Fitting an antibody to the charged and nonpolar surface of Pseudomonas TonB

The site on the Pseudomonas TonB protein posed a problem of mixed chemistry. Along its strands and an adjoining helix, leucines and a tyrosine lay among arginines and acidic residues. An antibody had to cover the nonpolar groups while accommodating charges that give up their water reluctantly. Every structure and outcome here was computed, with a predicted interface score standing in for an assay.

The target sequence was: MLAHLQKYKKYPPGAQRSGKEGMNRLRFVVDGEGNVLSYELEGRSGNADLDRATLEMIRKAQPLPKPPADLLKNGSVELVAPFVYNIDKRRR

The starting antibody Fv was: VH: QVQLKQSGPGLVQPSQSLSITCTVSGFPLSSYAVHWVRQSPGKGLEWLGVILRVGNIYYNTPFTSRLSINKDNSKSQVFFKMNSLQSNDTAIYYCARAAYKEYQLMDYWGQGTLVTVSA VL: DILLTQSPVILSVSPGERVSFSCRASQSVLEELHWYQQRTNGSPRLLIKYANTLVDGIPSRFSGSGSGTDFTLSINSVESEDIADYYCQQTVSRPYTFGAGTKLELK

Modelled complex:
Amino acid sequence: MLAHLQKYKKYPPGAQRSGKEGMNRLRFVVDGEGNVLSYELEGRSGNADLDRATLEMIRKAQPLPKPPADLLKNGSVELVAPFVYNIDKRRR
Amino acid sequence: QVQLKQSGPGLVQPSQSLSITCTVSGFPLSSYAVHWVRQSPGKGLEWLGVILRVGNIYYNTPFTSRLSINKDNSKSQVFFKMNSLQSNDTAIYYCARAAYKEYQLMDYWGQGTLVTVSA
Amino acid sequence: DILLTQSPVILSVSPGERVSFSCRASQSVLEELHWYQQRTNGSPRLLIKYANTLVDGIPSRFSGSGSGTDFTLSINSVESEDIADYYCQQTVSRPYTFGAGTKLELK
């Protein structure tokens, strides 16, 4: 699931060029088919572009990989996950 | 032709309960969230809550103790019940379908149900 | 709860004029700000999603801009069918909240 979300996470080009780094946290609910039923930023990164990028990611990444059946509670599972935006200094 | 049809207008005595049925057509209720919103002269548009496609519910906090939202996917019906109505609950009540896979966006709305709470 | 303040309360215009509607949020809503139209005796109709994205079927004379706390809806040439109330809504956090609206009317 998180590896799938990484494919849709885009580092905003302006924030990347200006060296903005951060971490936000997303609370989201997923059903047994991998659909995102709801989401909300639980913790903001301090940079609006990074926070927007995480919200765009969760909207576009659907469907997610199906959660393991033993994690489902009444047909869904609630997750809180961090999304980290770092600049790899070795590539610059 | 997406439609949300709401039960008709109501006159409610103070302290009584309000029930509204939203009957949907043109989409499977099992695949879409449904919101409830009311509109009054005093508070304008006010979000009341949402029932998600698998049945999870979020209520707006002031209504948590007196609002119940349920649905029956096989009947294509969403049920809204609010208890302990007072005069400031006089409003037009709407059900609204969420956009596909964007549960927070309300793309189709019912016609509204005028609810008047007598003084 | 996030407060959305719309101004002005009433806009009076002639057909063909350009108009702008303001919505200001009490705290940042990022781009999670949407615009609705409500004609007399009608239900709300979604116009603009995510600050600036025109919903399918909405005329191109409508546009939206802004981010964070300051947002604008614009109609570049008002038509008589545009006479309505206009509301902004945020969905960055629950409870979702609406502005009090701006009424567009003809002179």

HC and LC mark the antibody's heavy and light chains, and numbering is sequential along each chain. Each mutant was compared with the parent, meaning the best design up to that point.

HC Asn56Ser, in CDR-H2, was predicted to diminish binding. Asparagine had hydrogen-bonded to TonB Ser76, which the shorter serine only grazed, probably for lack of reach. Nearby HC Tyr58 also lost its hydrogen bond and packing with TonB Ser38.

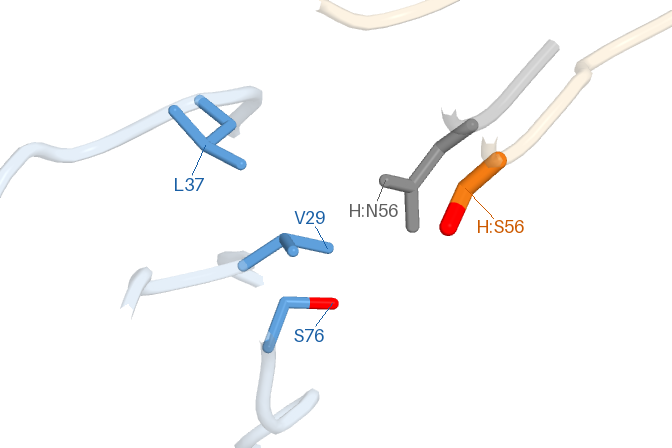
HC Asn56Ser is shown with TonB Val29, Leu37 and Ser76, with the old side chain gray, the new one orange and target residues blue. These views use one predicted model apiece and draw its polar contacts as dashes; some don't hold up in repeat predictions, and the text doesn't count them.

HC Tyr58Trp/LC Tyr50Asp/LC Ser93Thr was predicted to be severely damaging. In the parent, HC Tyr58 had engaged TonB Ser38, LC Tyr50 in CDR-L2 had rested against TonB Arg59, and LC Ser93 in CDR-L3 had brushed TonB Glu40. The mutant could not be placed reliably on the target, and this result alone could not divide the blame.

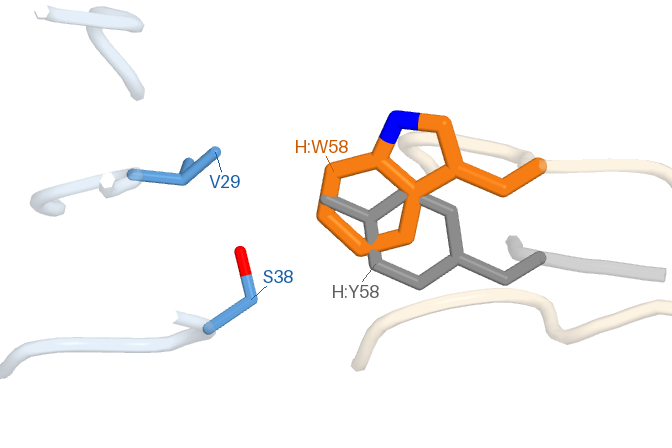
HC Tyr58Trp is shown with TonB Val29 and Ser38.

With LC Ser28Glu/Leu30Thr, in CDR-L1, the modelled interaction got weaker. LC Ser28 had made a backbone hydrogen bond to TonB Arg44, while LC Leu30 had covered TonB Ala48 and Asp51 on the helix. A glutamate near an arginine looks attractive on paper, but the mutant's position was too uncertain to show whether they paired.

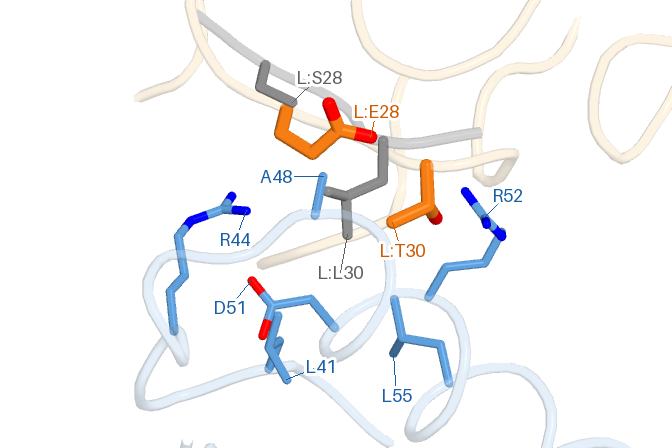
LC Ser28Glu/Leu30Thr is shown with TonB Leu41, Arg44, Ala48, Asp51, Arg52 and Leu55.

HC Arg53Asn, in CDR-H2, was predicted to bind worse. Asparagine kept the arginine's contact with TonB Leu37 but not its salt bridge to TonB Asp31. HC Asn56 and Tyr58 also let go of TonB Ser76 and Ser38, so the cost may have reflected a wider disturbance of the loop and could not be assigned simply to the missing charge.

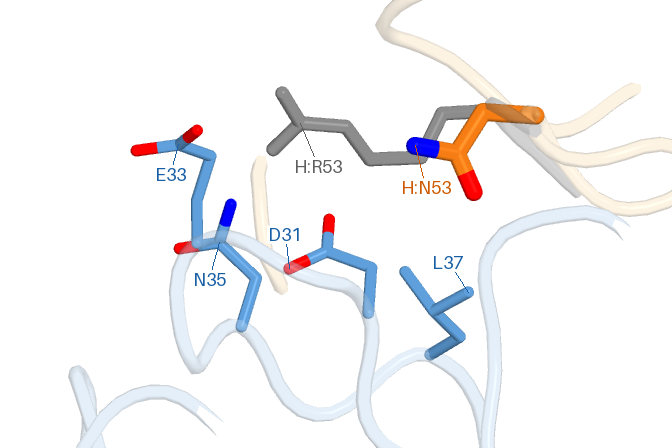
HC Arg53Asn is shown with TonB Asp31, Glu33, Asn35 and Leu37.

HC Arg53Glu/LC Leu30Ser was predicted to be tolerated, scoring about level with the parent. HC Glu53 still lay against TonB Leu37, without the salt bridge, and LC Ser30 met TonB Arg52 instead of Ala48 and Asp51. CDR-H2 lost further contacts, but LC Gln27 and Glu32 gained hydrogen bonds to TonB Arg44 and Tyr39, respectively. These gains may have offset the losses, and the parent was retained.

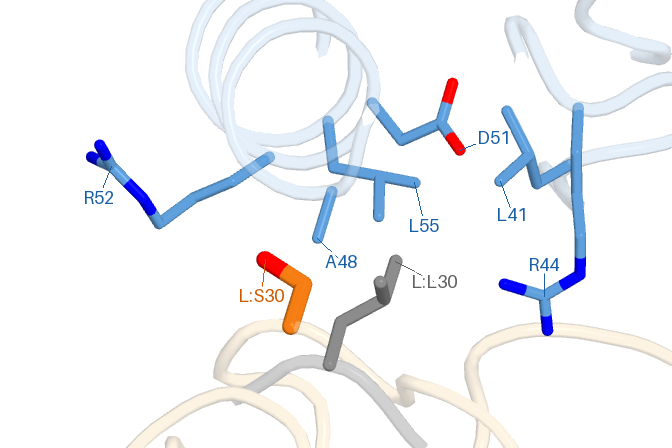
LC Leu30Ser is shown with TonB Leu41, Arg44, Ala48, Asp51, Arg52 and Leu55.

HC Tyr103Leu/LC Ser93Gly was far inferior by the score. The CDR-H3 tyrosine had covered TonB Leu37 and Ser38 and hydrogen-bonded to the backbone of TonB Tyr39, whereas the serine had been peripheral. Leucine cannot make that side-chain bond, and glycine can loosen a loop, but no dependable arrangement emerged to support either explanation.

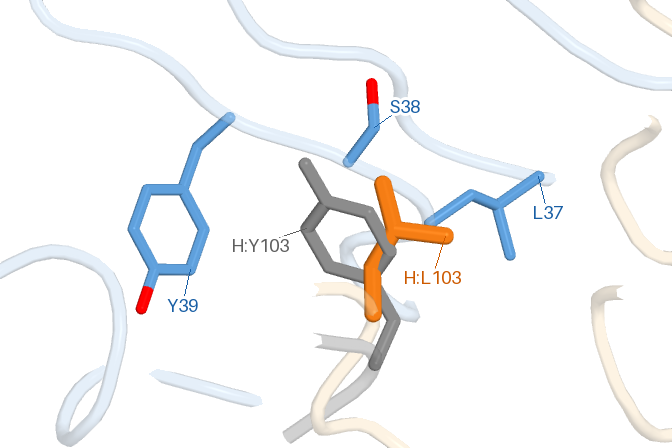
HC Tyr103Leu is shown with TonB Leu37, Ser38 and Tyr39.

HC Arg53Thr/LC Val92Ile was predicted to boost binding. Threonine gave up the bridge to TonB Asp31 and only skimmed TonB Leu37. In CDR-L3, the larger isoleucine kept valine's light contact with TonB Glu40 and Arg44 and also reached TonB Leu41 and Leu55. LC Arg94 gained a backbone hydrogen bond to TonB Glu40. CDR-L3 may have settled more snugly, although neither substitution was tested alone. The Asp31 salt bridge was evidently dispensable in this combination, which became the parent.

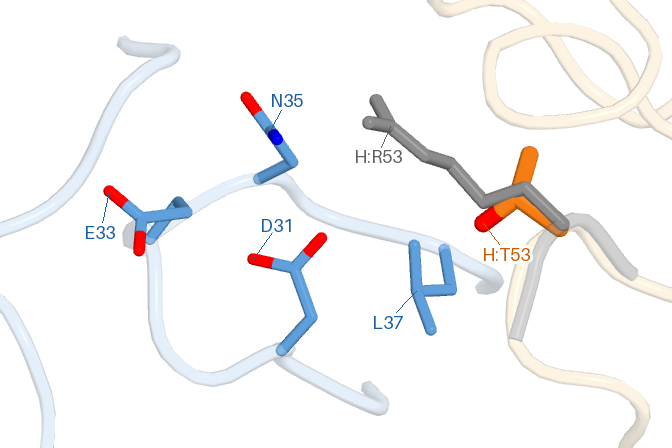
HC Arg53Thr is shown with TonB Asp31, Glu33, Asn35 and Leu37.

LC Glu31Ser, in CDR-L1, was predicted to be advantageous. Glutamate had lain against TonB Arg52 in a salt bridge, while serine made only glancing contact. Elsewhere, HC Tyr103 gained packing against TonB Tyr39. An exposed ion pair may barely repay the cost of shedding water and immobilizing long side chains, and the smaller residue perhaps allowed a closer fit. The substitution was carried forward.

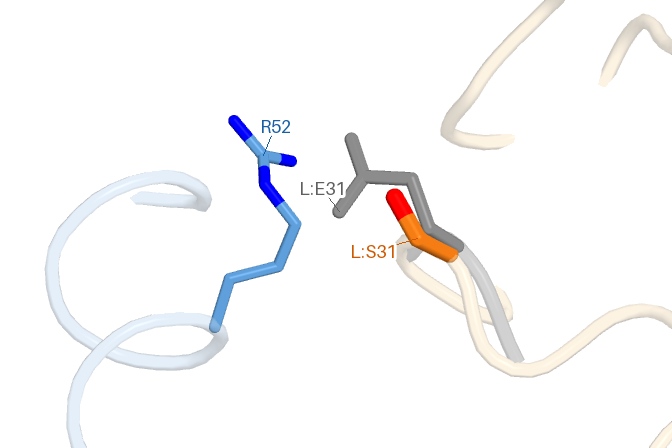
LC Glu31Ser is shown with TonB Arg52.

LC Arg94Glu, in CDR-L3, was predicted to bind much worse. Arginine had held TonB Glu40 through both a salt bridge and a backbone hydrogen bond. Glutamate kept no stable contact, and the antibody adopted a different orientation. Replacing attraction with repulsion between two carboxylates was the likely cause.

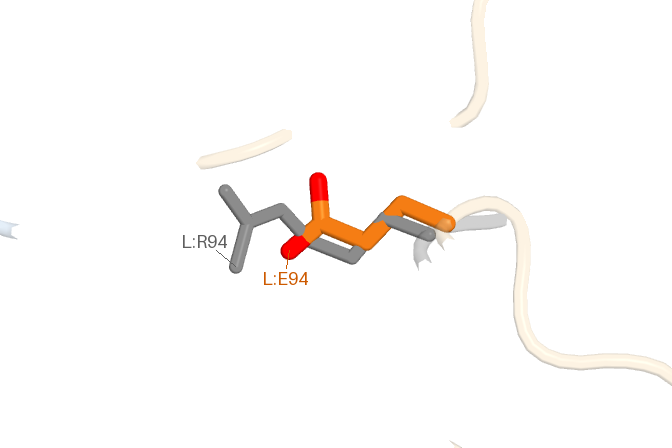
LC Arg94Glu is shown with the parent superimposed on the mutant, without any target residue near enough to be drawn.

With LC Tyr50Asp on its own, the modelled interaction got much weaker. The ring had rested on TonB Arg59, but aspartate found no lasting partner despite its complementary charge. HC Tyr103 and Gln104 lost their packing against TonB Tyr39, and a new hydrogen bond from HC Lys101 to TonB Asn35 did not compensate. An aromatic face can support an arginine in a way that a short carboxylate cannot, which may explain the loss.

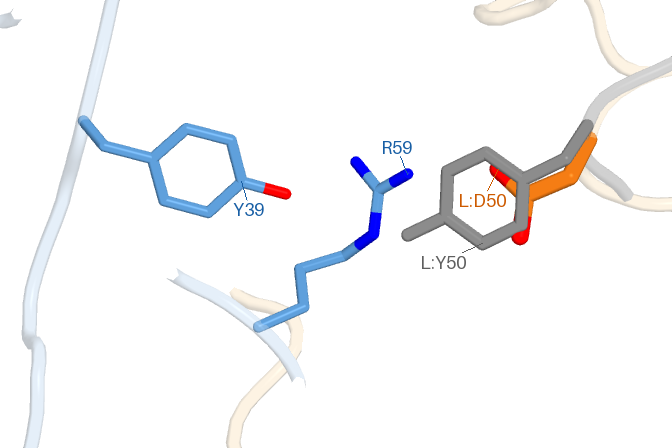
LC Tyr50Asp is shown with TonB Tyr39 and Arg59.

HC Tyr58Asp/Tyr103Glu was predicted to diminish binding sharply. Aspartate lost the tyrosine's hold on TonB Ser38. Glutamate merely brushed TonB Leu37 and Ser38, where the ring had covered both along with TonB Tyr39. LC Arg94 also lost its bonds to TonB Glu40. Together, the two acids were probably a poor match for a partly nonpolar strand that already carried a negative charge.

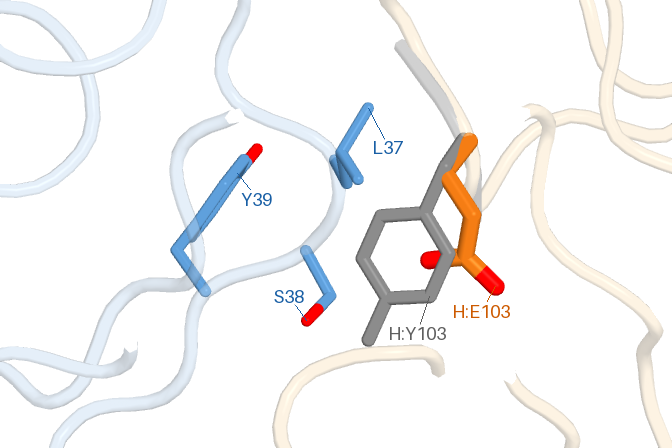
HC Tyr103Glu is shown with TonB Leu37, Ser38 and Tyr39.

HC Ala33Ile/Lys101Tyr was predicted to be highly damaging. HC Ala33, in CDR-H1, had made no persistent target contact, while HC Lys101, in CDR-H3, had lain along TonB Gln62 and formed a backbone hydrogen bond with it. Added bulk at either position might have distorted the loops, but the modelled complex was too uncertain to tell.

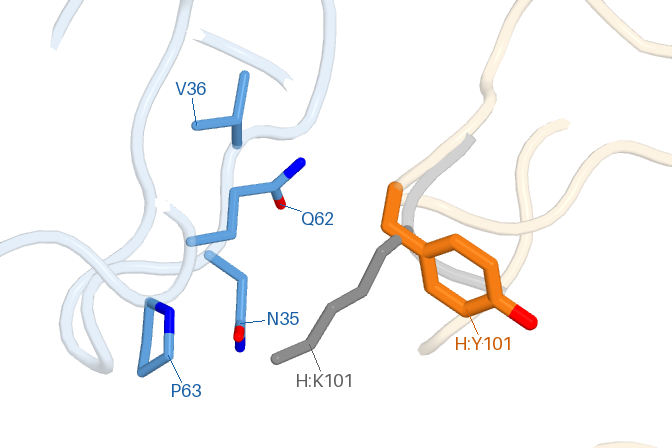
HC Lys101Tyr is shown with TonB Asn35, Val36, Gln62 and Pro63.

HC Lys101Tyr/HC Gln104His/LC Arg94Glu was markedly inferior by the score. The original residues had hydrogen-bonded to TonB Gln62, Tyr39 and Glu40, respectively, and the mutant gave no trustworthy placement. Since the LC charge reversal had been very costly alone, this result said little about either HC substitution.

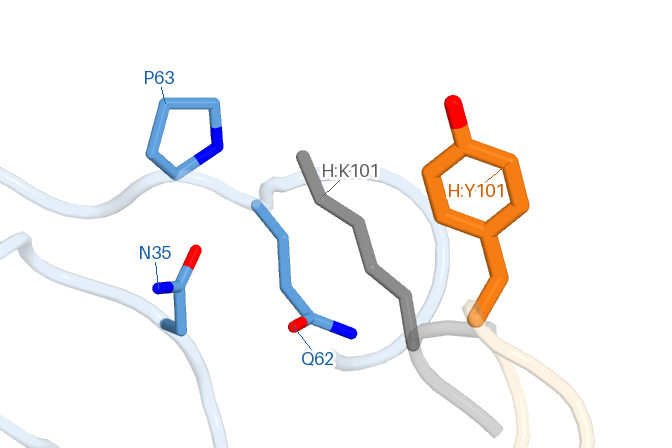
HC Lys101Tyr is shown with TonB Asn35, Gln62 and Pro63, with the mutant superimposed on the parent.

LC Tyr50Phe was predicted to be tolerated, leaving the score essentially unchanged. Phenylalanine lay against TonB Arg59 as tyrosine had, suggesting that the ring mattered and the hydroxyl added little. The parent kept its tyrosine.

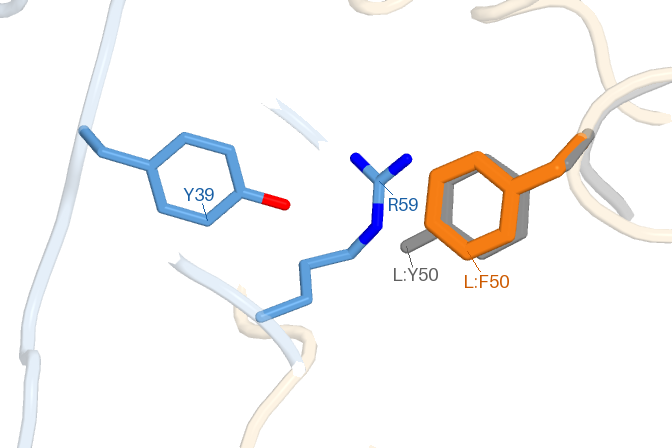
LC Tyr50Phe is shown with TonB Tyr39 and Arg59.

LC Tyr50Ala was predicted to bind worse. The methyl group did not maintain contact with TonB Arg59, and HC Gln104 lost its packing against TonB Tyr39. Together with the aspartate and phenylalanine mutants, this suggested that a ring here both covered the arginine and helped seat CDR-H3.

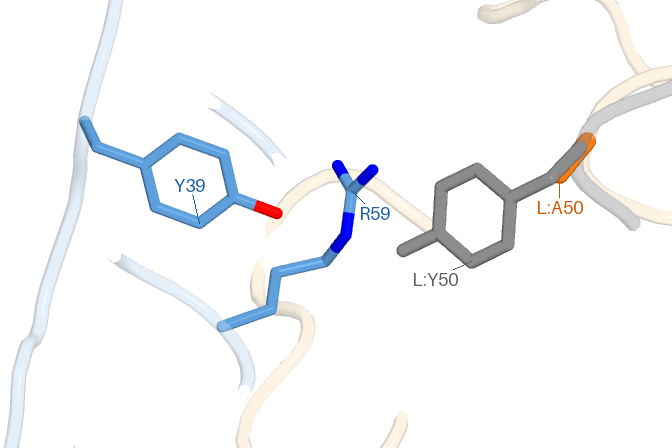
LC Tyr50Ala is shown with TonB Tyr39 and Arg59.

HC Tyr103Pro/Gln104His/Leu105Val, in CDR-H3, was superior by the score. Proline preserved contact with TonB Leu37 and Tyr39, though not Ser38. Histidine lay against TonB Tyr39, as glutamine had, and hydrogen-bonded to its backbone. Position 105 had no consistent target contact before or after. HC Leu52 released TonB Leu37 and HC Tyr58 released TonB Ser38, which gained a hydrogen bond from LC Arg94. Proline may have stiffened the loop in a suitable shape, but the credit belonged to the set, and all three were kept.

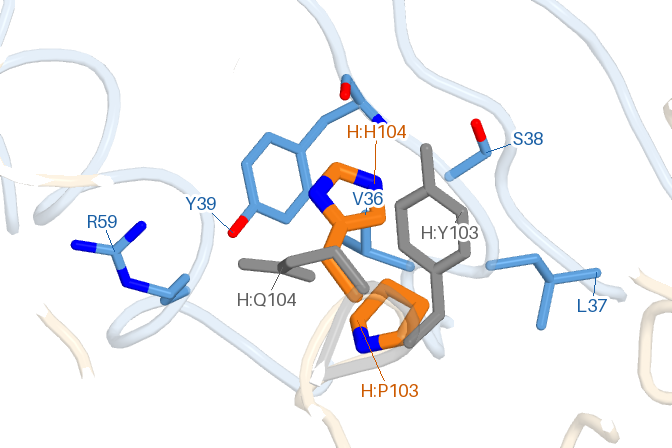
HC Tyr103Pro/Gln104His is shown with TonB Val36, Leu37, Ser38, Tyr39 and Arg59.

That mutant was the best design overall, with a confidently modelled interface and far better predicted binding than the start. It carried HC Arg53Thr/Tyr103Pro/Gln104His/Leu105Val and LC Glu31Ser/Val92Ile.

Its sequence was: VH: QVQLKQSGPGLVQPSQSLSITCTVSGFPLSSYAVHWVRQSPGKGLEWLGVILTVGNIYYNTPFTSRLSINKDNSKSQVFFKMNSLQSNDTAIYYCARAAYKEPHVMDYWGQGTLVTVSA VL: DILLTQSPVILSVSPGERVSFSCRASQSVLSELHWYQQRTNGSPRLLIKYANTLVDGIPSRFSGSGSGTDFTLSINSVESEDIADYYCQQTISRPYTFGAGTKLELK

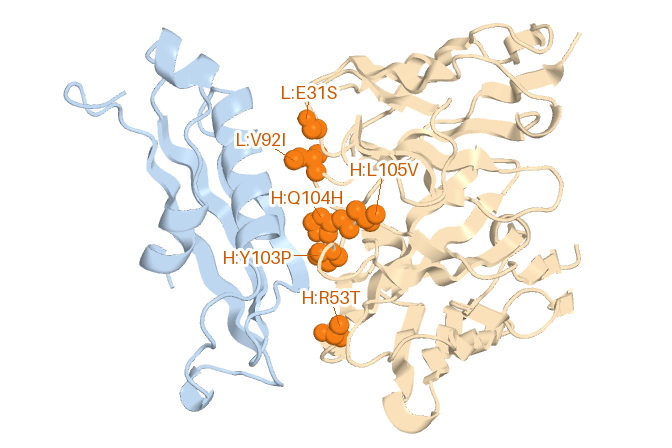
The whole final complex is shown with TonB pale blue, the antibody pale orange and the side chains that differ from the start as orange spheres.

The predictions favored a binder that gripped both the strand and the helix. Along the strand, that meant nonpolar cover for TonB Leu37 and Tyr39 from HC Val54 and Pro103, a hydrogen bond to the Tyr39 backbone from HC His104, and a positive partner for TonB Glu40 at LC Arg94. On the helix, it meant a ring at LC position 50 against TonB Arg59, either tyrosine or phenylalanine, and a small serine rather than glutamate at LC position 31 beside TonB Arg52. LC Glu32, never substituted, bridged to TonB Arg59 and lay against Leu55. LC Leu30 covered TonB Ala48 and Asp51, while LC Ser28 and HC Lys101 made backbone hydrogen bonds to TonB Arg44 and Gln62.

The predictions disfavored an acid facing TonB Glu40, a small or acidic residue in place of the LC position 50 ring, and paired acids at HC positions 58 and 103. Serine at HC position 56 and asparagine at HC position 53 were also costly in the starting antibody. Salt bridges had to be judged individually: the modelled interface improved without those to TonB Asp31 and Arg52, but deteriorated badly when the partner of Glu40 was reversed in charge.